Interviewer: The target is Apoptogenic protein 1, mitochondrial, from Delphacidae.

Target sequence: MSKCMERRILRHLVNIRYVSSSSTSNKSEIANPTSDLIGQPHPISNLRAVKFYIPKNENDVERQYRIKREEVQKWNDKFWIAHNTHFISERKKFLASHKKDFDDEPMSPDKLSIFYKRFLDEHWRIHLHYNYEWYKKNASLVVLALRVKLHRLKMSFFQKKS

Starting binder: MDDAFEELLSLSLDNQLSQFERAEPYAERRRGGGDDDDVPSIRRRLRAFRFFARLDVFFNRLYRAVDRFIDRLERRFRRRRRR

Designer: Nothing here has been made or tested; all structures and binding effects are predictions.

Interviewer: The first trial changes the binder's phenylalanine 5 to valine and arginine 43 to alanine. Phe5, in the first helix, touches target Leu141; Arg43, in the second, has no stable partner. Is that an improvement?

Designer: No, predicted binding is neither better nor worse. Neither replacement holds a contact, so the one with Leu141 seems dispensable. The starting design remains the incumbent.

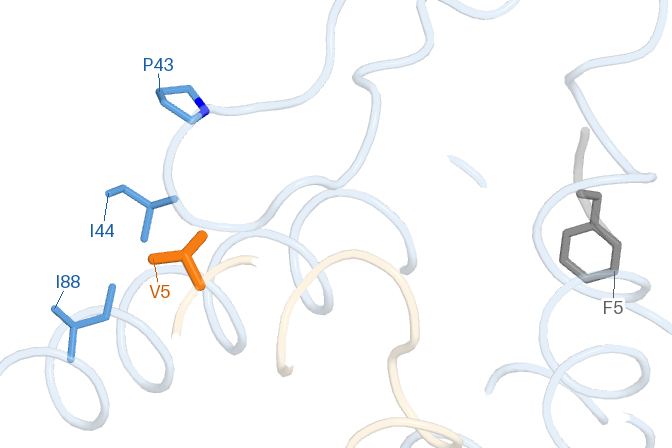
Binder phenylalanine 5 to valine with target Pro43, Ile44 and Ile88, showing the old side chain in gray, the new in orange and target residues in blue. Throughout, dashed lines are the polar contacts of just the one model drawn; the discussion ignores those that don't recur across predictions.

Interviewer: Next, glutamate 7 to isoleucine and leucine 17 to arginine, in the first helix. Glu7 pairs with target Arg48, and Leu17 rests on target Leu10. Bad news?

Designer: It's neutral news in the model. The binder shifts, Ile7 meets target Ile16 and Ile38, and Arg17 finds no partner. New hydrophobic contact may offset the losses. The incumbent stays.

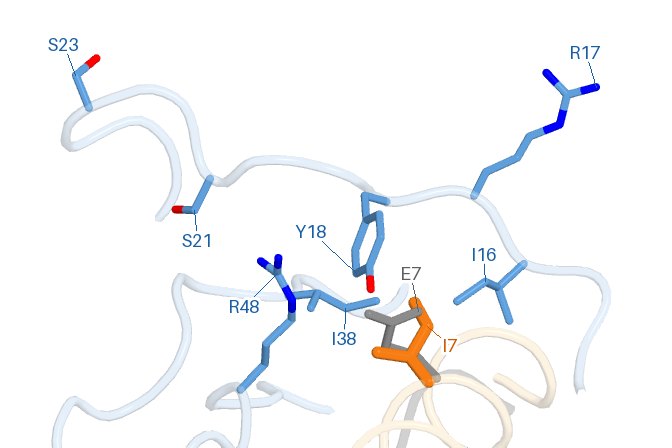
Glutamate 7 to isoleucine, with target Ile16, Ile38 and Arg48.

Interviewer: Serine 18 to arginine comes with phenylalanine 59 to leucine. Ser18 has no lasting contact; Phe59, in the second helix, lies against target Tyr135. Is binding preserved, improved or reduced?

Designer: Improved, by prediction, and both carry forward. Leu59 reaches target Val142, a plausible aliphatic fit, while Arg18 sits near target Arg11, which should repel it. I can't separate their effects.

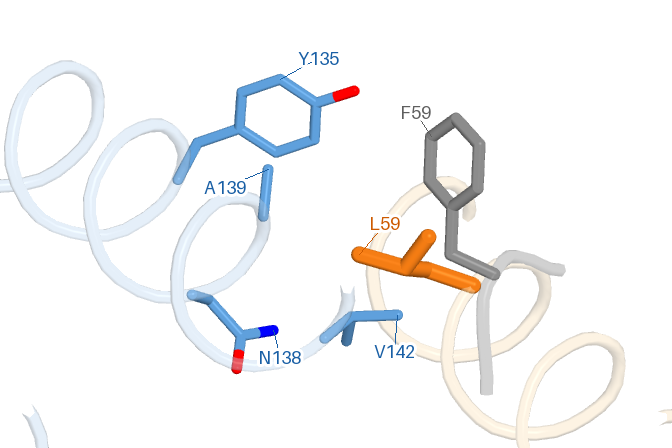
Phenylalanine 59 to leucine, with target Tyr135 and Val142.

Interviewer: Now aspartate 2 to asparagine and aspartate 71 to glutamate. Near the binder's ends, Asp2 pairs with target Arg69 but neighbors target Asp36, and Asp71 pairs with target Lys149. Gain, loss or wash?

Designer: A predicted wash, so neither is kept. Both salt bridges disappear, suggesting they contribute little, though removing repulsion from Asp36 could compensate.

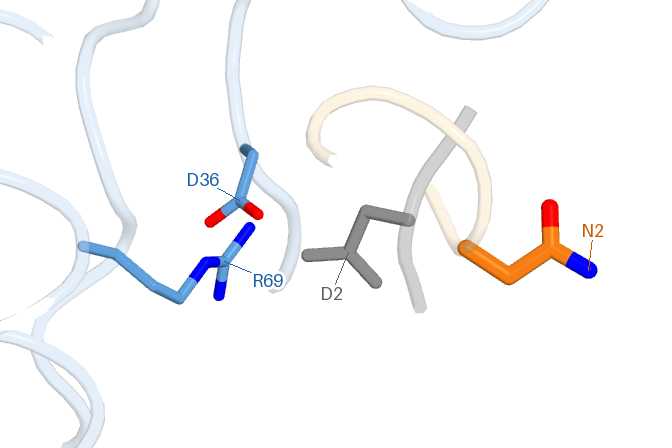
Aspartate 2 to asparagine, with target Asp36 and Arg69.

Interviewer: Take glutamate 24 to serine and arginine 78 to valine. Glu24 bridges to target Arg7; Arg78, late in the second helix, is unengaged. True or false: binding falls below the incumbent's?

Designer: False; it's expected to bind about as well. The pose moves, Ser24 loses the bridge, and Val78 meets target Phe157, perhaps an even trade. The incumbent stands.

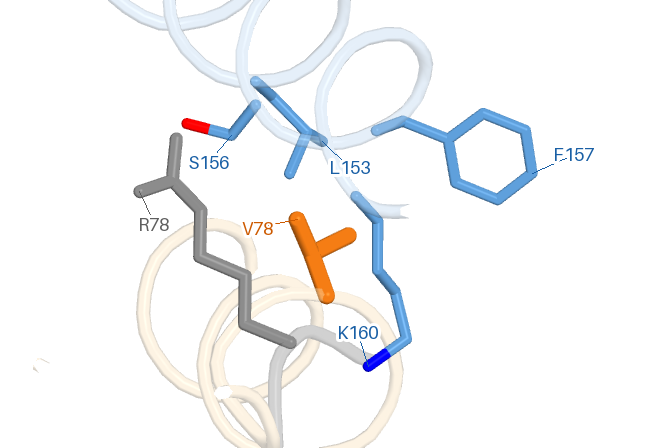
Arginine 78 to valine, with target Leu153 and Phe157.

Interviewer: Do arginine 43 to glutamine and leucine 59 to tyrosine improve things? Arg43 is still free, and Leu59 touches target Val142.

Designer: No, computed binding is level, and we keep neither. Gln43 stays free, while Tyr59 packs against and hydrogen-bonds to target Tyr135. Position 59 apparently accommodates a ring too, so smaller size alone may not explain the earlier gain.

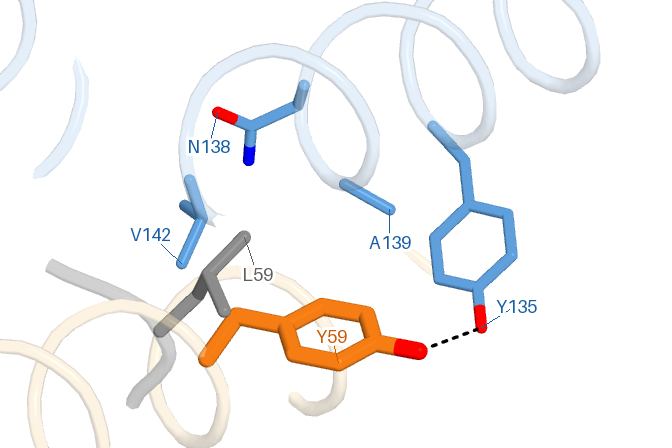
Leucine 59 to tyrosine, with target Tyr135 and Val142.

Interviewer: Are glutamate 28 to aspartate and isoleucine 42 to glutamine bad news? Glu28 pairs with target Lys3, and Ile42, early in the second helix, leans on target Lys117.

Designer: Neutral, the prediction says. Asp28 keeps the salt bridge, presumably because the charge is unchanged, and Gln42 only grazes Lys117. Neither is adopted.

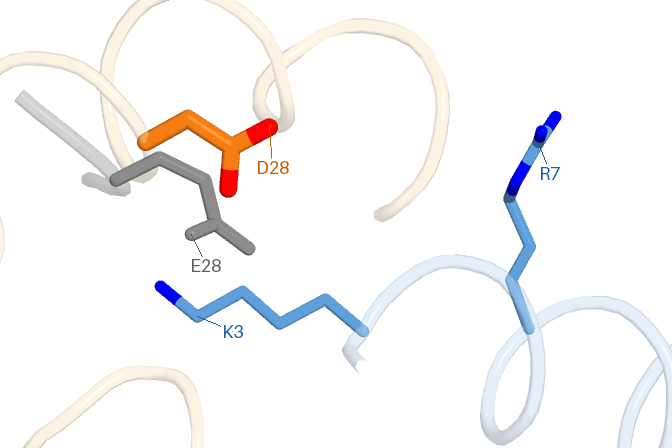
Glutamate 28 to aspartate, with target Lys3 and Arg7.

Interviewer: This trial combines glutamine 16 to alanine, leucine 46 to valine, isoleucine 70 to methionine and glutamate 74 to asparagine. Gln16, in the first helix, packs against target Trp80 and hydrogen-bonds to target Asn131. Along the second, Leu46 touches target Leu10, Ile70 target Lys149 and Leu150, and Glu74 target Leu153. Preserved, improved or reduced?

Designer: Predicted binding is reduced, so all are dropped. Met70 and Asn74 retain their partners, and Asn74 adds a hydrogen bond to target Ser156. Ala16 and Val46 lose their contacts, making those shortened side chains the likelier causes.

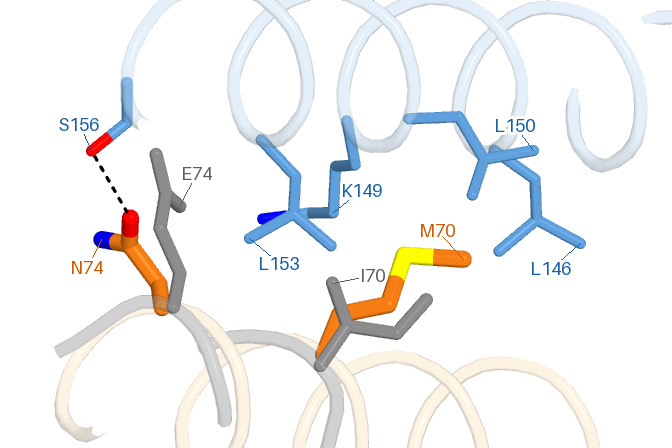
Isoleucine 70 to methionine and glutamate 74 to asparagine, with target Lys149, Leu150, Leu153 and Ser156.

Interviewer: Then aspartate 35 to asparagine and arginine 64 to lysine. Asp35, in the binder's loop, pairs with target Lys117 near target Asp121; Arg64 brushes target Ser20. Gain, loss or wash?

Designer: A wash in the model, leaving the incumbent in place. Lys64 has no regular partner. Asn35 hydrogen-bonds to Lys117, perhaps balancing weaker attraction with less repulsion from Asp121.

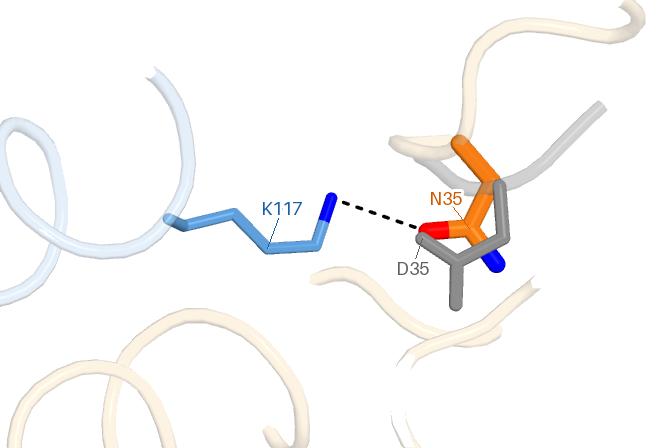
Aspartate 35 to asparagine, with target Lys117.

Interviewer: In the first helix, leucine 9 to isoleucine and glutamine 19 to glutamate. Leu9 contacts target Arg17 and Trp134; Gln19 skims a target patch including His83 and His127. True or false: the binder now binds less well?

Designer: False; it's predicted to bind better and becomes the incumbent. Ile9 keeps the same partners, while Glu19 hydrogen-bonds to both histidines. A carboxylate can accept a bond from each, which is the likelier explanation, though the substitutions came together.

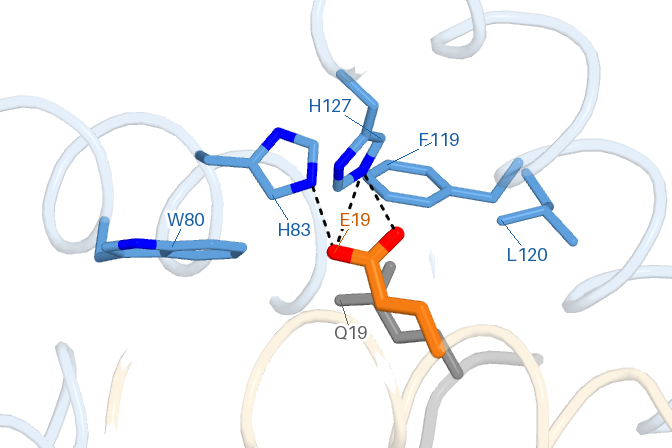
Glutamine 19 to glutamate, with target His83 and His127.

Interviewer: Do glutamate 7 to phenylalanine and aspartate 56 to methionine make an improvement? Glu7 touches target Tyr18 and bridges to target Arg48. Asp56, in the second helix, bridges to target Arg17 and hydrogen-bonds to target Asn138.

Designer: Yes, a predicted improvement, and both are kept. Phe7 lies against Tyr18 and Arg48, and Met56 against target Trp134, Tyr135 and Asn138. Covering these largely aromatic surfaces probably outweighs the lost salt bridges, but neither substitution can claim sole credit.

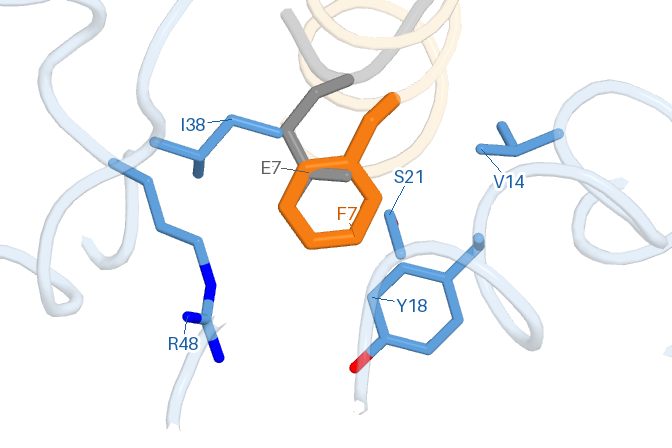
Glutamate 7 to phenylalanine, with target Tyr18 and Arg48.

Interviewer: What about tyrosine 26 to glutamine and phenylalanine 77 to leucine? Tyr26, late in the first helix, covers target Ser113, Ile114 and Lys117; Phe77 meets target Leu153 and Phe157. Bad news?

Designer: No, the modelled effect is neutral. Gln26 retains those neighbors and hydrogen-bonds to Ser113, while Leu77 keeps only Leu153. Neither ring seems essential, but the incumbent stays.

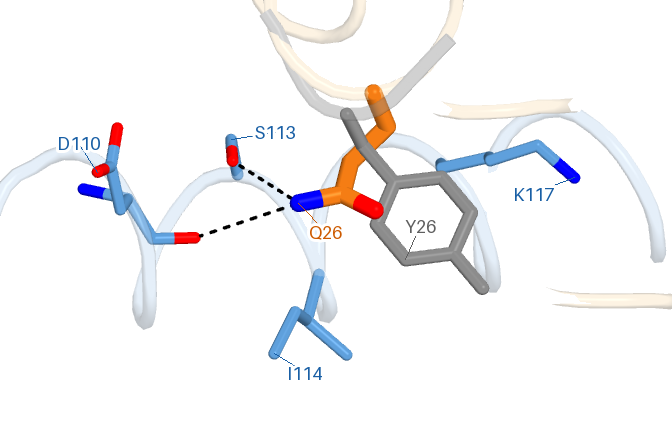
Tyrosine 26 to glutamine, with target Ser113, Ile114 and Lys117.

Interviewer: Two first-helix acids become amides: aspartate 3 to asparagine and glutamate 21 to glutamine. Asp3 is unengaged, and Glu21 pairs with target Arg7. Preserved, improved or reduced?

Designer: Preserved, as computed, and neither carries forward. Asn3 brushes target Ile16 and Arg17, and Gln21 brushes target Lys3 and Arg7. That salt bridge also looks expendable.

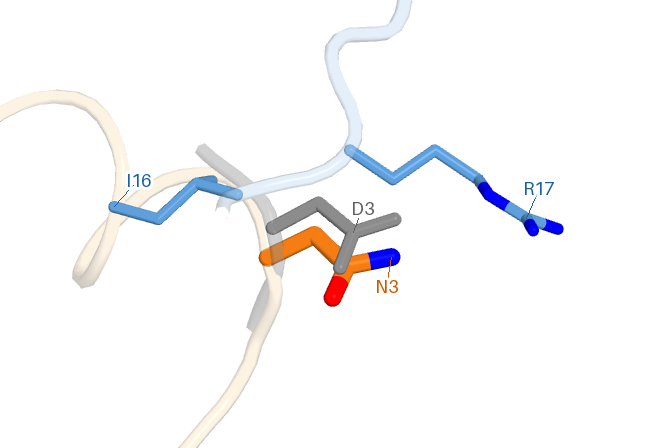
Aspartate 3 to asparagine, with target Ile16 and Arg17.

Interviewer: Consider methionine 1 to tyrosine, glutamate 19 to leucine, arginine 64 to glutamine and leucine 73 to phenylalanine. Met1 grazes target Tyr65 and nearby residues, Glu19 holds the target histidines, Arg64 is free, and Leu73 touches target Leu153. Gain, loss or wash?

Designer: A predicted loss, so the incumbent holds. Tyr1 meets target Tyr65 and Arg69, Gln64 stays free, and Phe73 keeps Leu153. Leu19 packs against target Phe87, Tyr116 and Leu120 but cannot hydrogen-bond to the histidines. That fits a preference for glutamate, although the other substitutions could contribute.

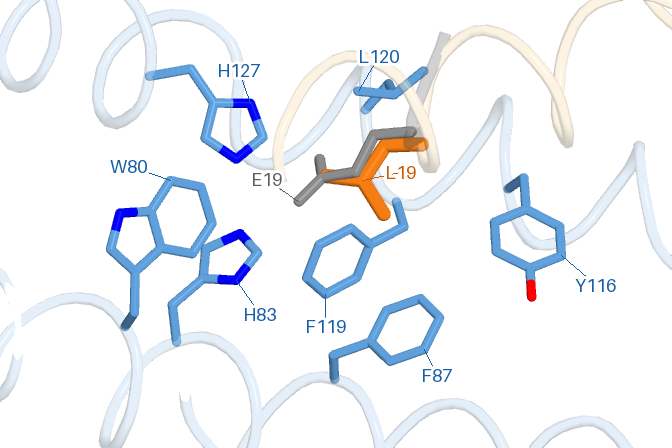
Glutamate 19 to leucine, with target His83, Phe87, Tyr116, Leu120 and His127.

Interviewer: Proline 25 to threonine accompanies tyrosine 26 to glutamine. Both original residues touch target Ser113, and Tyr26 also reaches target Ile114 and Lys117. True or false: binding falls below the incumbent's?

Designer: True, it's predicted to bind less well, and both are discarded. Thr25 loses contact, and Gln26 keeps only Ser113. Since Gln26 was tolerated earlier, I suspect the loss of proline, alone or in combination; its rigid ring may position this end of the helix.

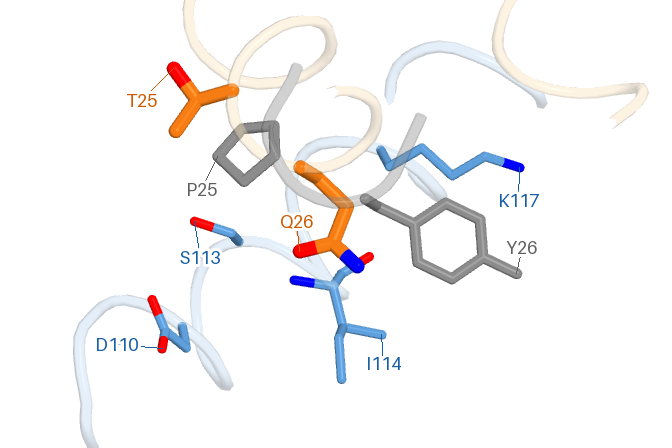
Proline 25 to threonine and tyrosine 26 to glutamine, with target Ser113, Ile114 and Lys117.

Interviewer: Now leucine 8 to alanine, leucine 11 to aspartate, arginine 30 to histidine and phenylalanine 52 to valine. Leu8 touches Arg48 and Val50 on a target strand, and Leu11 touches Leu47 and Arg48 there. Arg30, in the loop, is free; Phe52 contacts target Asn131, Trp134 and Tyr135. An improvement?

Designer: Yes, predicted binding improves, and all four are kept. Asp11 still touches Leu47 and gains a salt bridge and a backbone hydrogen bond with Arg48. Ala8 grazes Trp134, His30 stays free, and Val52 retains Asn131. The polar grip on the strand may outweigh the lost packing, though no substitution is isolated.

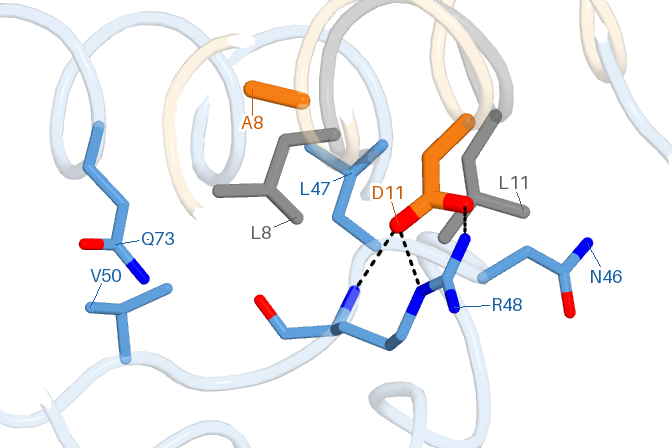
Leucine 8 to alanine and leucine 11 to aspartate, with target Leu47, Arg48 and Val50.

Interviewer: Which design is best overall?

Designer: That one, predicted to bind far better than the start, with a confidently modelled interface.

Final binder: MDDAFEFAISDSLDNQLREFERAEPYAERHRGGGDDDDVPSIRRRLRAFRFVARLMVFLNRLYRAVDRFIDRLERRFRRRRRR

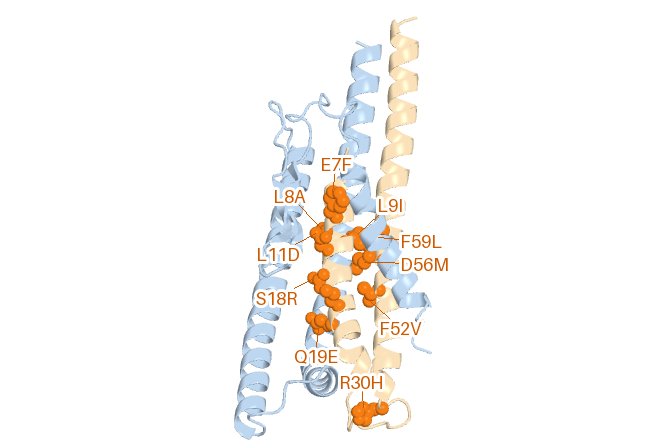
The final complex, with the target pale blue, the binder pale orange and side chains differing from the start as orange spheres.

Interviewer: So what does this target want?

Designer: The predictions favor hydrophobic side chains on its helical surface around Trp134, Tyr135 and Val142: binder Ile9, Met56 and leucine or tyrosine at 59. They favor binder Phe7 against target Arg48, and acids with specific partners: Asp11 at that same arginine, and Glu19 between target His83 and His127.

With the caveat that substitutions came in groups, they favor keeping binder Gln16 against target Trp80 and Asn131, Leu46, and Pro25 beside target Ser113. Avoid shortening 16 and 46 together, making 19 hydrophobic, or replacing 25 and 26 together. Salt bridges from binder positions 2, 21, 24, 35 and 71 appear to matter less.